The starting design was a 65-residue minibinder with two helices and two strands, modelled against an acyltransferase from a Saprospiraceae bacterium.

Target sequence: MLSWLADKLLRIWGFKVLGDPANDLAKKIYVVVPHTSNWDFPLGILLRTAKHIDVQYIGKDSLFRPPFGVIFKWLGGHPVDRSRRGNFVYKVVELYQRYDRFAIAIAPEGTRKKVDKLKTGFYHIAKLAGVPMVLTKFDYGTKSLVFSKPMFTSLNQDKDMERIEHFFKGALGKVPANSYNPKL

Starting binder sequence: ESRAEIFEVKDPKEAEKIKKELMKEIEKKLKKGSLSEEDLEEIIFLAAMYILLSTGGRFIIVIDY

Predicted complex (target, then binder):
Amino acid sequence: MLSWLADKLLRIWGFKVLGDPANDLAKKIYVVVPHTSNWDFPLGILLRTAKHIDVQYIGKDSLFRPPFGVIFKWLGGHPVDRSRRGNFVYKVVELYQRYDRFAIAIAPEGTRKKVDKLKTGFYHIAKLAGVPMVLTKFDYGTKSLVFSKPMFTSLNQDKDMERIEHFFKGALGKVPANSYNPKL
Amino acid sequence: ESRAEIFEVKDPKEAEKIKKELMKEIEKKLKKGSLSEEDLEEIIFLAAMYILLSTGGRFIIVIDY
């Protein structure tokens, strides 16, 4: 019932879903671009619910700002495990190693402002954990949510990043002026 | 440096209370007679939060410095 409701809400919002979310893979990392608005969070909730995706969301502390901050306060969530000052990549890799099935969704822009380059934390997580990346385009211009085929890291990071960035080229975020637009 | 924090719902009773409030807000907006595009987006947001609370999950929040 919630899956049906989420699908209906996506259709009412005008979004179509393309590609395979790779639910048959036990471990993967979803790489979400563009990310220009906190509205991408409810969009992601609808998408994961509609497509039965078992995924943990990684977001920035800006999600605690209005209007989203009130919702998170209502959830009653508090930081229960405060990471020691340490490498985020290794912490996430440890989570991948702990569970038989595990997936995260990460927005590698690091900011909702326009960037020329993606942060590479997701790439290093994928490499160290040995999991494929599923590129996930949130394109408000075409009103489409597009999954790539799973992609493993190779020995050539620059070439891998070039292919990743090319997948996202031309996609418009909810704030079009802030959309990631690589110069390849 | 970045650090990660894990959030989970602390109290199932509080989650049910919040879900009831979300439904009340959705109903209130639906009673407005004519719905703007902004009204629709707000209803979708509230419905997405209802779904989040109903399906659970953990959040990992990255704090950039």
């Amino acid at each position: 019932m919630l899956s049906w409701l989420a699908d209906k809400l996506l259709r009412i919002w005008g979004f179509k879903v393309l590609g395979d979310p790779a639910n048959d893979l036990a471990k993967k990392i979803y790489v979400v671009v563009p990310h220009t608005s906190n509205w991408d969070f409810p969009l992601g909730i609808l998408l994961r619910t509609a497509k039965h995706i078992d995924v943990q969301y990684i977001g920035k502390d800006s999600l605690f700002r209005p209007p989203f901050g009130v919702i998170f306060k209502w959830l009653g969530g508090h930081p229960v495990d405060r990471s020691r000052r340490g490498n985020f990549v290794y912490k996430v890799v440890e989570l991948y190693q702990r569970y038989d099935r595990f997936a995260i969704a990460i927005a590698p822009e690091g900011t909702r402002k326009k960037v020329d380059k993606l942060k590479t934390g997701f790439y290093h997580i994928a490499k160290l954990a040995g999991v494929p990346m599923v590129l996930t385009k949130f394109d408000y211009g075409t009103k489409s949510l597009v999954f790539s085929k799973p992609m493993f890291t190779s020995l050539n990071q620059d070439k891998d990043m070039e292919r990743i960035e090319h997948f996202f080229k031309g996609a418009l975020g909810k704030v079009p002026a802030n959309s990631y637009n690589p110069k390849l | 440096e970045s650090r990660a924090e894990i959030f989970e719902v602390k109290d199932p009773k509080e989650a049910e209370k919040i879900k009831k409030e979300l439904m009340k807000e959705i109903e209130k907006k639906l009673k407005k007679g004519s719905l703007s595009e902004e009204d629709l987006e707000e209803i979708i947001f509230l419905a997405a939060m209802y779904i989040l609370l109903s399906t659970g999950g953990r959040f990992i929040i990255v704090i950039d410095y």

All structures and binding effects described here were predicted by computation, and none is an experimental finding.

The binder's second helix lay across a hydrophobic surface that included target Leu9, Trp13, Trp39, Phe41 and Ile71, with binder Glu41 forming a salt bridge to target Lys174. Its second strand paired with the backbone of target Tyr57 and Gly59, while its first strand ran along the target from Gly77 to Ser83. Each variant was made from the best design so far, the incumbent, and compared with it.

## Variant 1: Glu1Met

When Glu1Met was introduced into the starting design, predicted binding improved. At the tip of the first strand, glutamate had only grazed target Arg85 and Gly86, and methionine touched Arg84 and Gly86 just as lightly.

The larger change was in strand pairing. Binder Ala4 took over the backbone hydrogen bond to target Val80, and binder Ile6 paired with target His78. Target Arg82 lost both its salt bridge to binder Glu5 and its unfavorable proximity to binder Arg3. The gain may have come from this new register more than from methionine's own contacts. The variant became the incumbent.

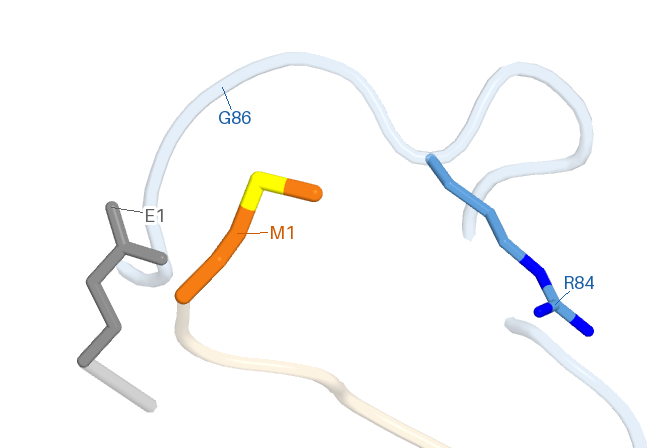
Glu1Met near target Arg84 and Gly86, with the old binder laid onto the new pose, the old side chain gray, the new one orange and target residues blue. In every panel, a dashed line is a polar contact in that particular model; the text follows the consensus of the predictions, so the two can differ.

## Variant 2: Thr55Gln

Once Thr55Gln was made, the binder was predicted to grip the target about as tightly as the incumbent. Threonine, at the end of the second helix, had brushed target Leu2 and Arg48, whereas the longer glutamine hydrogen-bonded to Arg48 and Thr49. Binder Arg58 lost its backbone hydrogen bond to target Arg48, so gains and losses may have cancelled. The substitution was not kept.

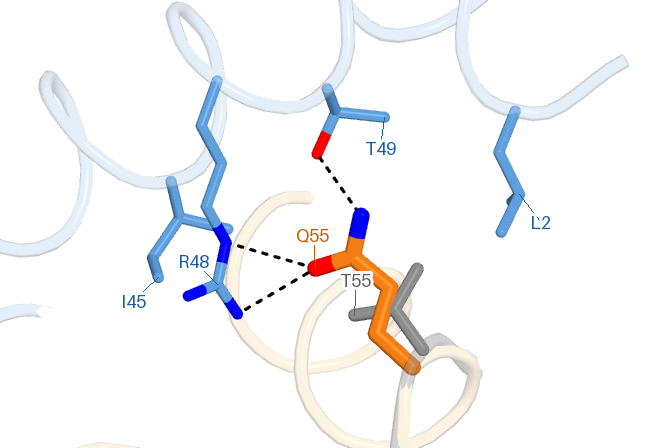
Thr55Gln with target Leu2, Ile45, Arg48 and Thr49.

## Variant 3: Ala4Glu/Leu40Ala

The binder with Ala4Glu/Leu40Ala was predicted to underperform the incumbent by a wide margin. In the first strand, Glu4 rested against target Phe88 and lacked alanine's packing and backbone bond with Val80. In the second helix, Ala40 gave up leucine's contact with target Ile12. The pose shifted, and binder Ile6 came unpaired from target His78. Disturbed strand pairing and lost hydrophobic contact could both have contributed, and the pair was discarded.

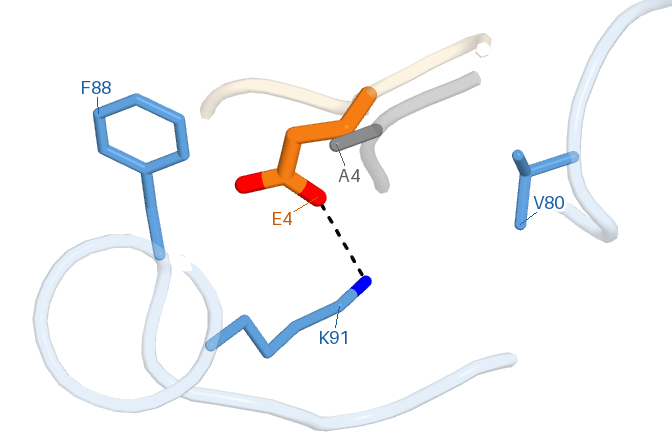
Ala4Glu with target Val80, Phe88 and Lys91.

## Variant 4: Ser54Phe/Ile60Lys/Ile63Arg

Introducing Ser54Phe/Ile60Lys/Ile63Arg greatly weakened predicted binding. No reliable pose emerged, leaving only the old contacts as evidence. Binder Ser54 had sat against target Leu2, and binder Ile63 had skimmed target Asp61. Binder Ile60, in the paired second strand, had packed against target Gln56 and Ile58. A lysine charge there was a plausible liability, though its effect was not separated from the others. The incumbent stayed.

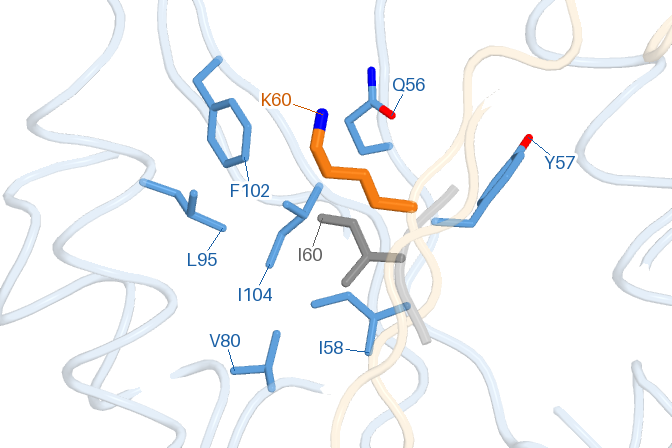
Ile60Lys with target Gln56, Tyr57, Ile58 and nearby hydrophobic residues.

## Variant 5: Ile6Arg

With Ile6Arg in place, the binder was expected to hold the target more loosely than the incumbent did. Arginine preserved the first strand's backbone bond to target His78 but lost isoleucine's packing against His78 and Val80. In this setting it made no replacement contact, which probably explained the decline. The variant was set aside.

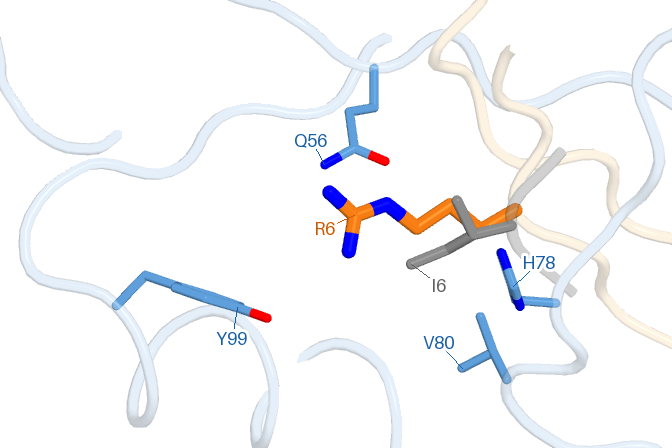
Ile6Arg with target Gln56, His78, Val80 and Tyr99.

## Variant 6: Ala4Leu/Glu5Met/Phe7Tyr

The binder carrying Ala4Leu/Glu5Met/Phe7Tyr outbound the incumbent in the predictions. Its Leu4 kept alanine's contacts with target Val80, added packing against Asp81, Phe88 and Lys91, and made a backbone hydrogen bond to Asp81. Binder Met5 covered target Gly77, His78 and Pro79, where glutamate had packed only against His78. Binder Tyr7 retained most of phenylalanine's contacts, including target Phe72 and Leu75.

Broader nonpolar packing along the first strand was the likely benefit, although no single substitution could be credited. All three were carried forward.

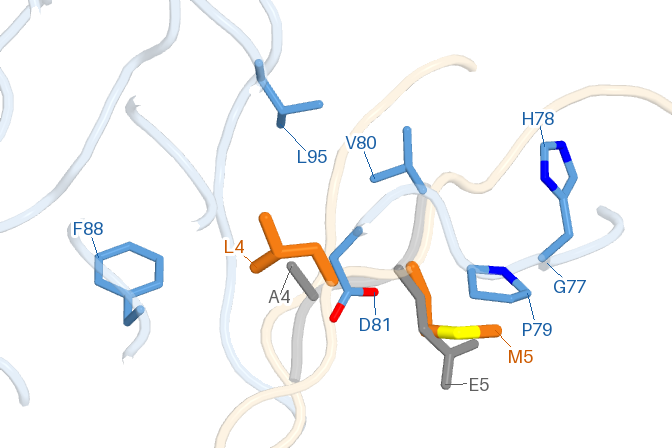
Ala4Leu and Glu5Met with target Gly77 through Asp81, Phe88 and Leu95.

## Variant 7: Glu41Arg/Phe59His

When Glu41Arg/Phe59His was introduced, computed binding fell sharply, and the binder could not be placed with confidence. Binder Glu41 had lain against target Trp39 and formed the salt bridge to Lys174, which arginine would tend to repel. Binder Phe59, in the second strand, had nestled among target Phe41, Ile71, Phe72 and Leu75, an oily setting less suited to polar histidine. Either change could have done the damage, and neither was kept.

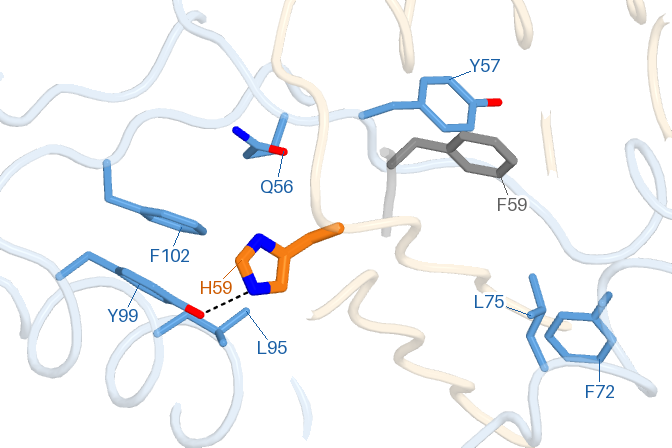
Phe59His with target residues including Gln56, Tyr57, Phe72 and Leu75.

## Variant 8: Glu8Gly

Once Glu8Gly was made, the modelled grip was about as tight as the incumbent's. This first-strand position bonded to target Gly76 through its backbone, and glycine did the same, suggesting that the side chain contributed little here. The incumbent was retained.

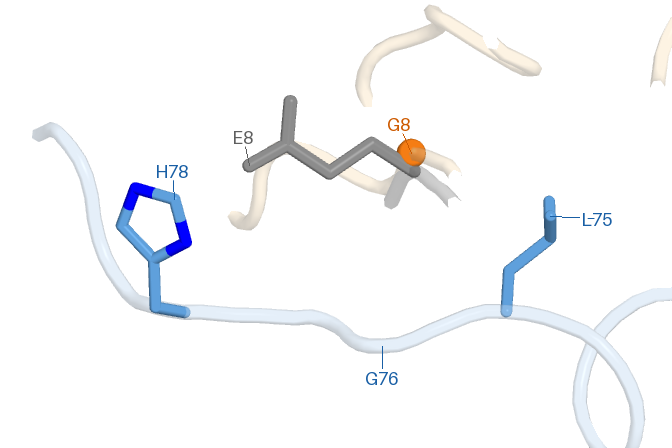
Glu8Gly with target Leu75, Gly76 and His78.

## Variant 9: Ile6Lys/Glu8Pro/Leu22Asp

The binder with Ile6Lys/Glu8Pro/Leu22Asp fell far short of the incumbent in predicted binding and had no dependable pose. Lysine replaced an isoleucine that had packed against target His78 and Val80. Proline, which has no backbone amide hydrogen, may have disrupted strand pairing at target Gly76. Aspartate put a charge in the first helix where leucine had met target Trp74. These possible costs could not be disentangled, and the set was dropped.

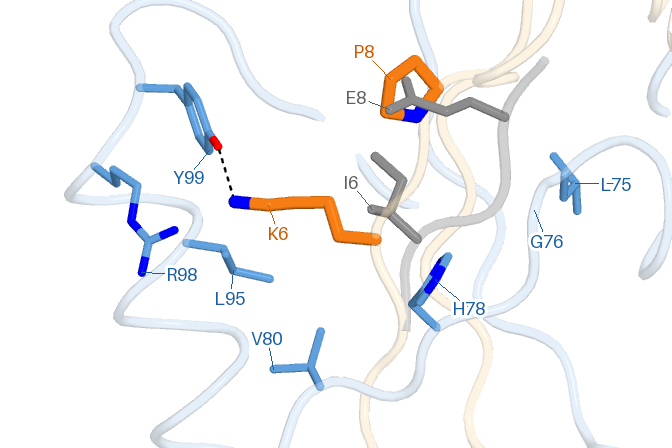
Ile6Lys and Glu8Pro with target residues including Gly76, His78, Val80 and Tyr99.

## Variant 10: Ile6Arg/Ile60Leu

Introducing Ile6Arg/Ile60Leu improved predicted binding. This time binder Arg6 kept both the backbone bond to target His78 and the packing against His78 and Val80, and it added a hydrogen bond to Gln56. Binder Leu60 reproduced isoleucine's contacts with target Gln56 through Gly59, while binder Arg58 gained a salt bridge to target Asp54.

Since Ile6Arg alone had been unfavorable in variant 5, its value apparently depended on its surroundings. Leu60, the first-strand substitutions adopted in between, or both may have helped arginine settle. This variant became the incumbent.

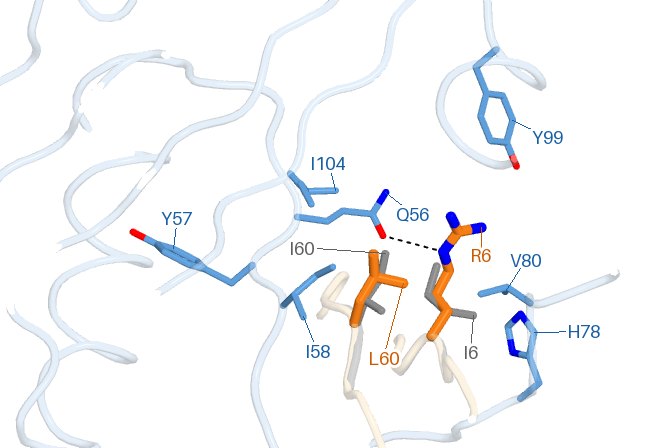
Ile60Leu and Ile6Arg with target residues including Gln56, Ile58, His78 and Val80.

## Variant 11: Met23Ile/Ala47Gly/Ile61Ala

After Met23Ile/Ala47Gly/Ile61Ala, the binder was predicted to hold on about as firmly as the incumbent. Position 23, in the first helix, had no steady target contact before or after. Binder Gly47 nearly lost touch with target Leu9, and binder Ala61 gave up packing against target Phe64 and Phe72. New contacts may have compensated, as binder Arg3, Tyr50 and Ile63 met target Arg84, Leu5 and Phe64, respectively. The set was not adopted.

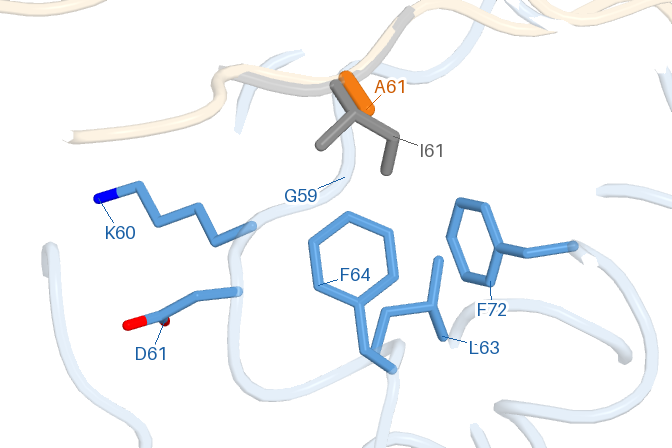
Ile61Ala with target residues including Gly59, Phe64 and Phe72.

## Variant 12: Lys13Glu

The binder with Lys13Glu matched the incumbent in computed binding. Neither side chain at this first-helix position made a lasting contact with the target, which probably explained why reversing the charge mattered so little. Lysine was retained.

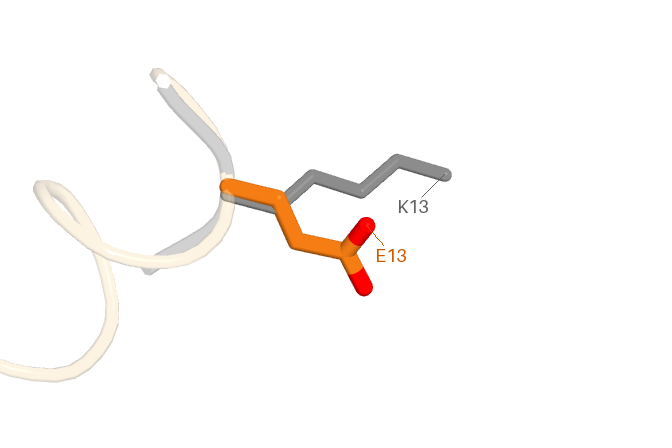
Lys13Glu, with no target residue close enough to be drawn.

## Variant 13: Leu52Phe

When Leu52Phe was introduced, predicted binding was essentially unchanged. From the second helix, the ring kept leucine's contacts with target Phe41 and Ile45 and also reached Phe72 and Leu75. Among other shifts, binder Tyr7 lost target Phe72 and binder Met49 lost target Trp74. The extra bulk seemed to redistribute packing without a net benefit, and it was not carried forward.

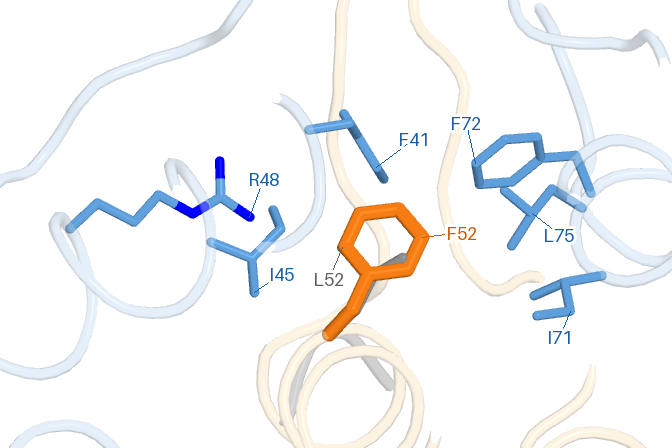
Leu52Phe with target Phe41, Ile45, Arg48, Ile71, Phe72 and Leu75.

## Variant 14: Glu8Gly/Thr55Gln

Once Glu8Gly/Thr55Gln was made, the predicted grip was looser than the incumbent's. Binder Gln55 again hydrogen-bonded to target Arg48 and Thr49. Binder Gly8 kept its backbone bond to target Gly76 but lacked the packing against His78 that glutamate made in this incumbent. Each substitution had been neutral alone in an earlier background, and the contacts did not clearly explain their joint cost. The pair was rejected.

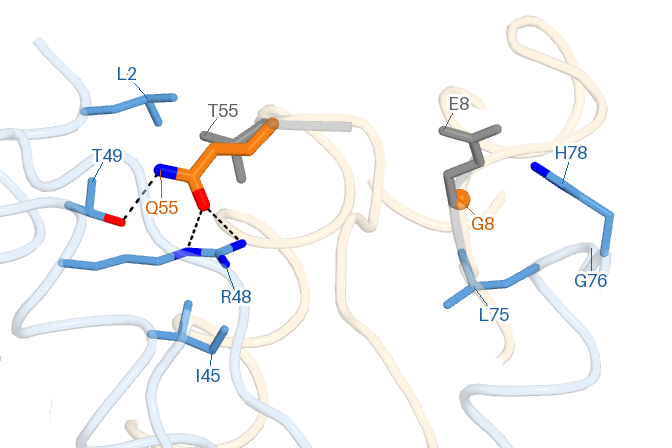
Thr55Gln and Glu8Gly with target residues including Arg48, Thr49, Gly76 and His78.

## Variant 15: Ile61Ala

The binder with Ile61Ala was predicted to bind on a par with the incumbent. Isoleucine had packed against target Gly59, Phe64 and Phe72, whereas alanine only grazed Gly59 and Phe72. As in variant 11, binder Ile63 picked up target Phe64, so this neighbor in the second strand may have covered the loss. The incumbent stood.

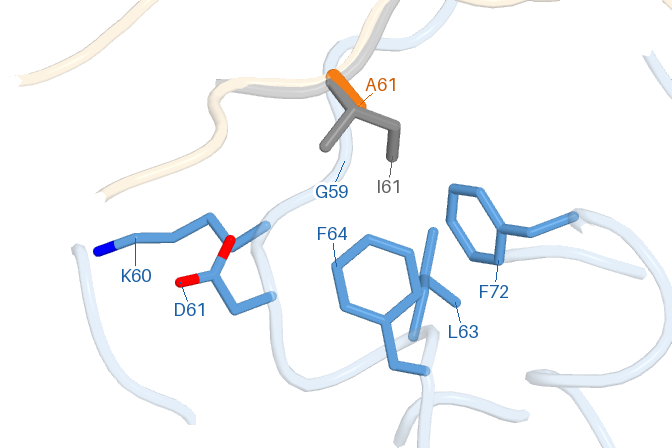
Ile61Ala with target Gly59, Lys60, Asp61, Leu63, Phe64 and Phe72.

## Variant 16: Glu8Gly/Leu52Phe

Introducing Glu8Gly/Leu52Phe left modelled binding much as it was. Binder Gly8 again kept the backbone bond to target Gly76 and lost the packing against His78. Binder Phe52 added target Ile71 and Leu75 to leucine's contacts, while binder Phe59 lost target Ile71, suggesting another exchange of packing. Losing the His78 contact thus did not always bring a net penalty. Neither substitution was kept.

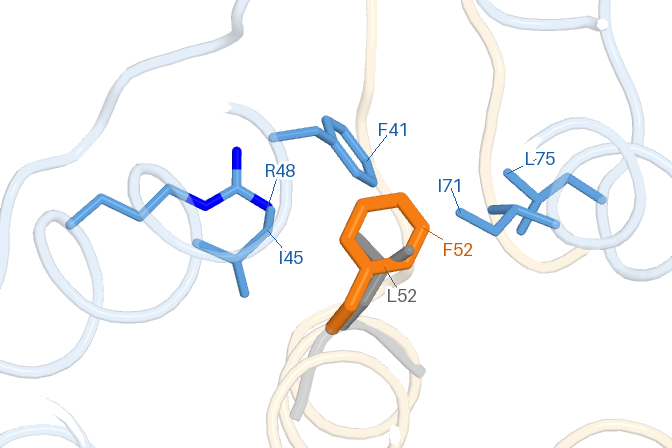
Leu52Phe with target Phe41, Ile45, Arg48, Ile71 and Leu75.

## The final design and the target's preferences

The best design was variant 10, which differed from the start by Glu1Met/Ala4Leu/Glu5Met/Ile6Arg/Phe7Tyr/Ile60Leu. Its predicted binding was far better than the starting design's, and its interface was modelled with confidence.

Final binder sequence: MSRLMRYEVKDPKEAEKIKKELMKEIEKKLKKGSLSEEDLEEIIFLAAMYILLSTGGRFLIVIDY

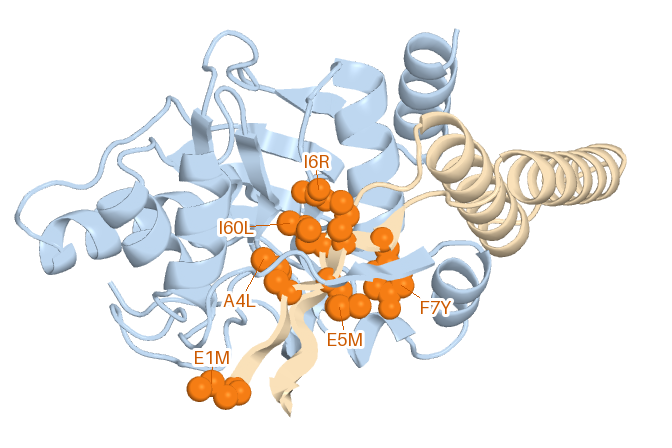
The final complex, with the target pale blue, the binder pale orange and side chains that differ from the start as orange spheres.

The predictions favored backbone pairing along both binder strands, with positions 4, 6 and 8 bonded to target Val80, His78 and Gly76, and positions 60 and 62 to the target strand at Tyr57 and Gly59. Every retained substitution lay in these strands. Binder Met1 was favored on its own, and Leu4, Met5 and Tyr7 as a group. Position 6 did best when its side chain packed against target His78 and Val80, which arginine achieved only alongside Leu60 and the revised first strand.

The favored designs also kept a largely nonpolar helix face at binder positions 44, 45, 48, 49, 51 and 52, phenylalanine at 59 in the target's hydrophobic cluster, an aliphatic residue at 60, leucine at 22 against target Trp74, and glutamate at 41 opposite target Lys174. More bulk at binder position 52, less at 61, added hydrogen bonds at 55 and charge reversal at 13 brought no predicted gain.

The predictions argued against combining Gly8 with Gln55 and, more strongly, against sets that placed charge at binder positions 4, 22 or 60, proline at 8, alanine at 40, arginine at 41 or histidine at 59. Those large losses all came from combined substitutions, so each individual warning remained an inference.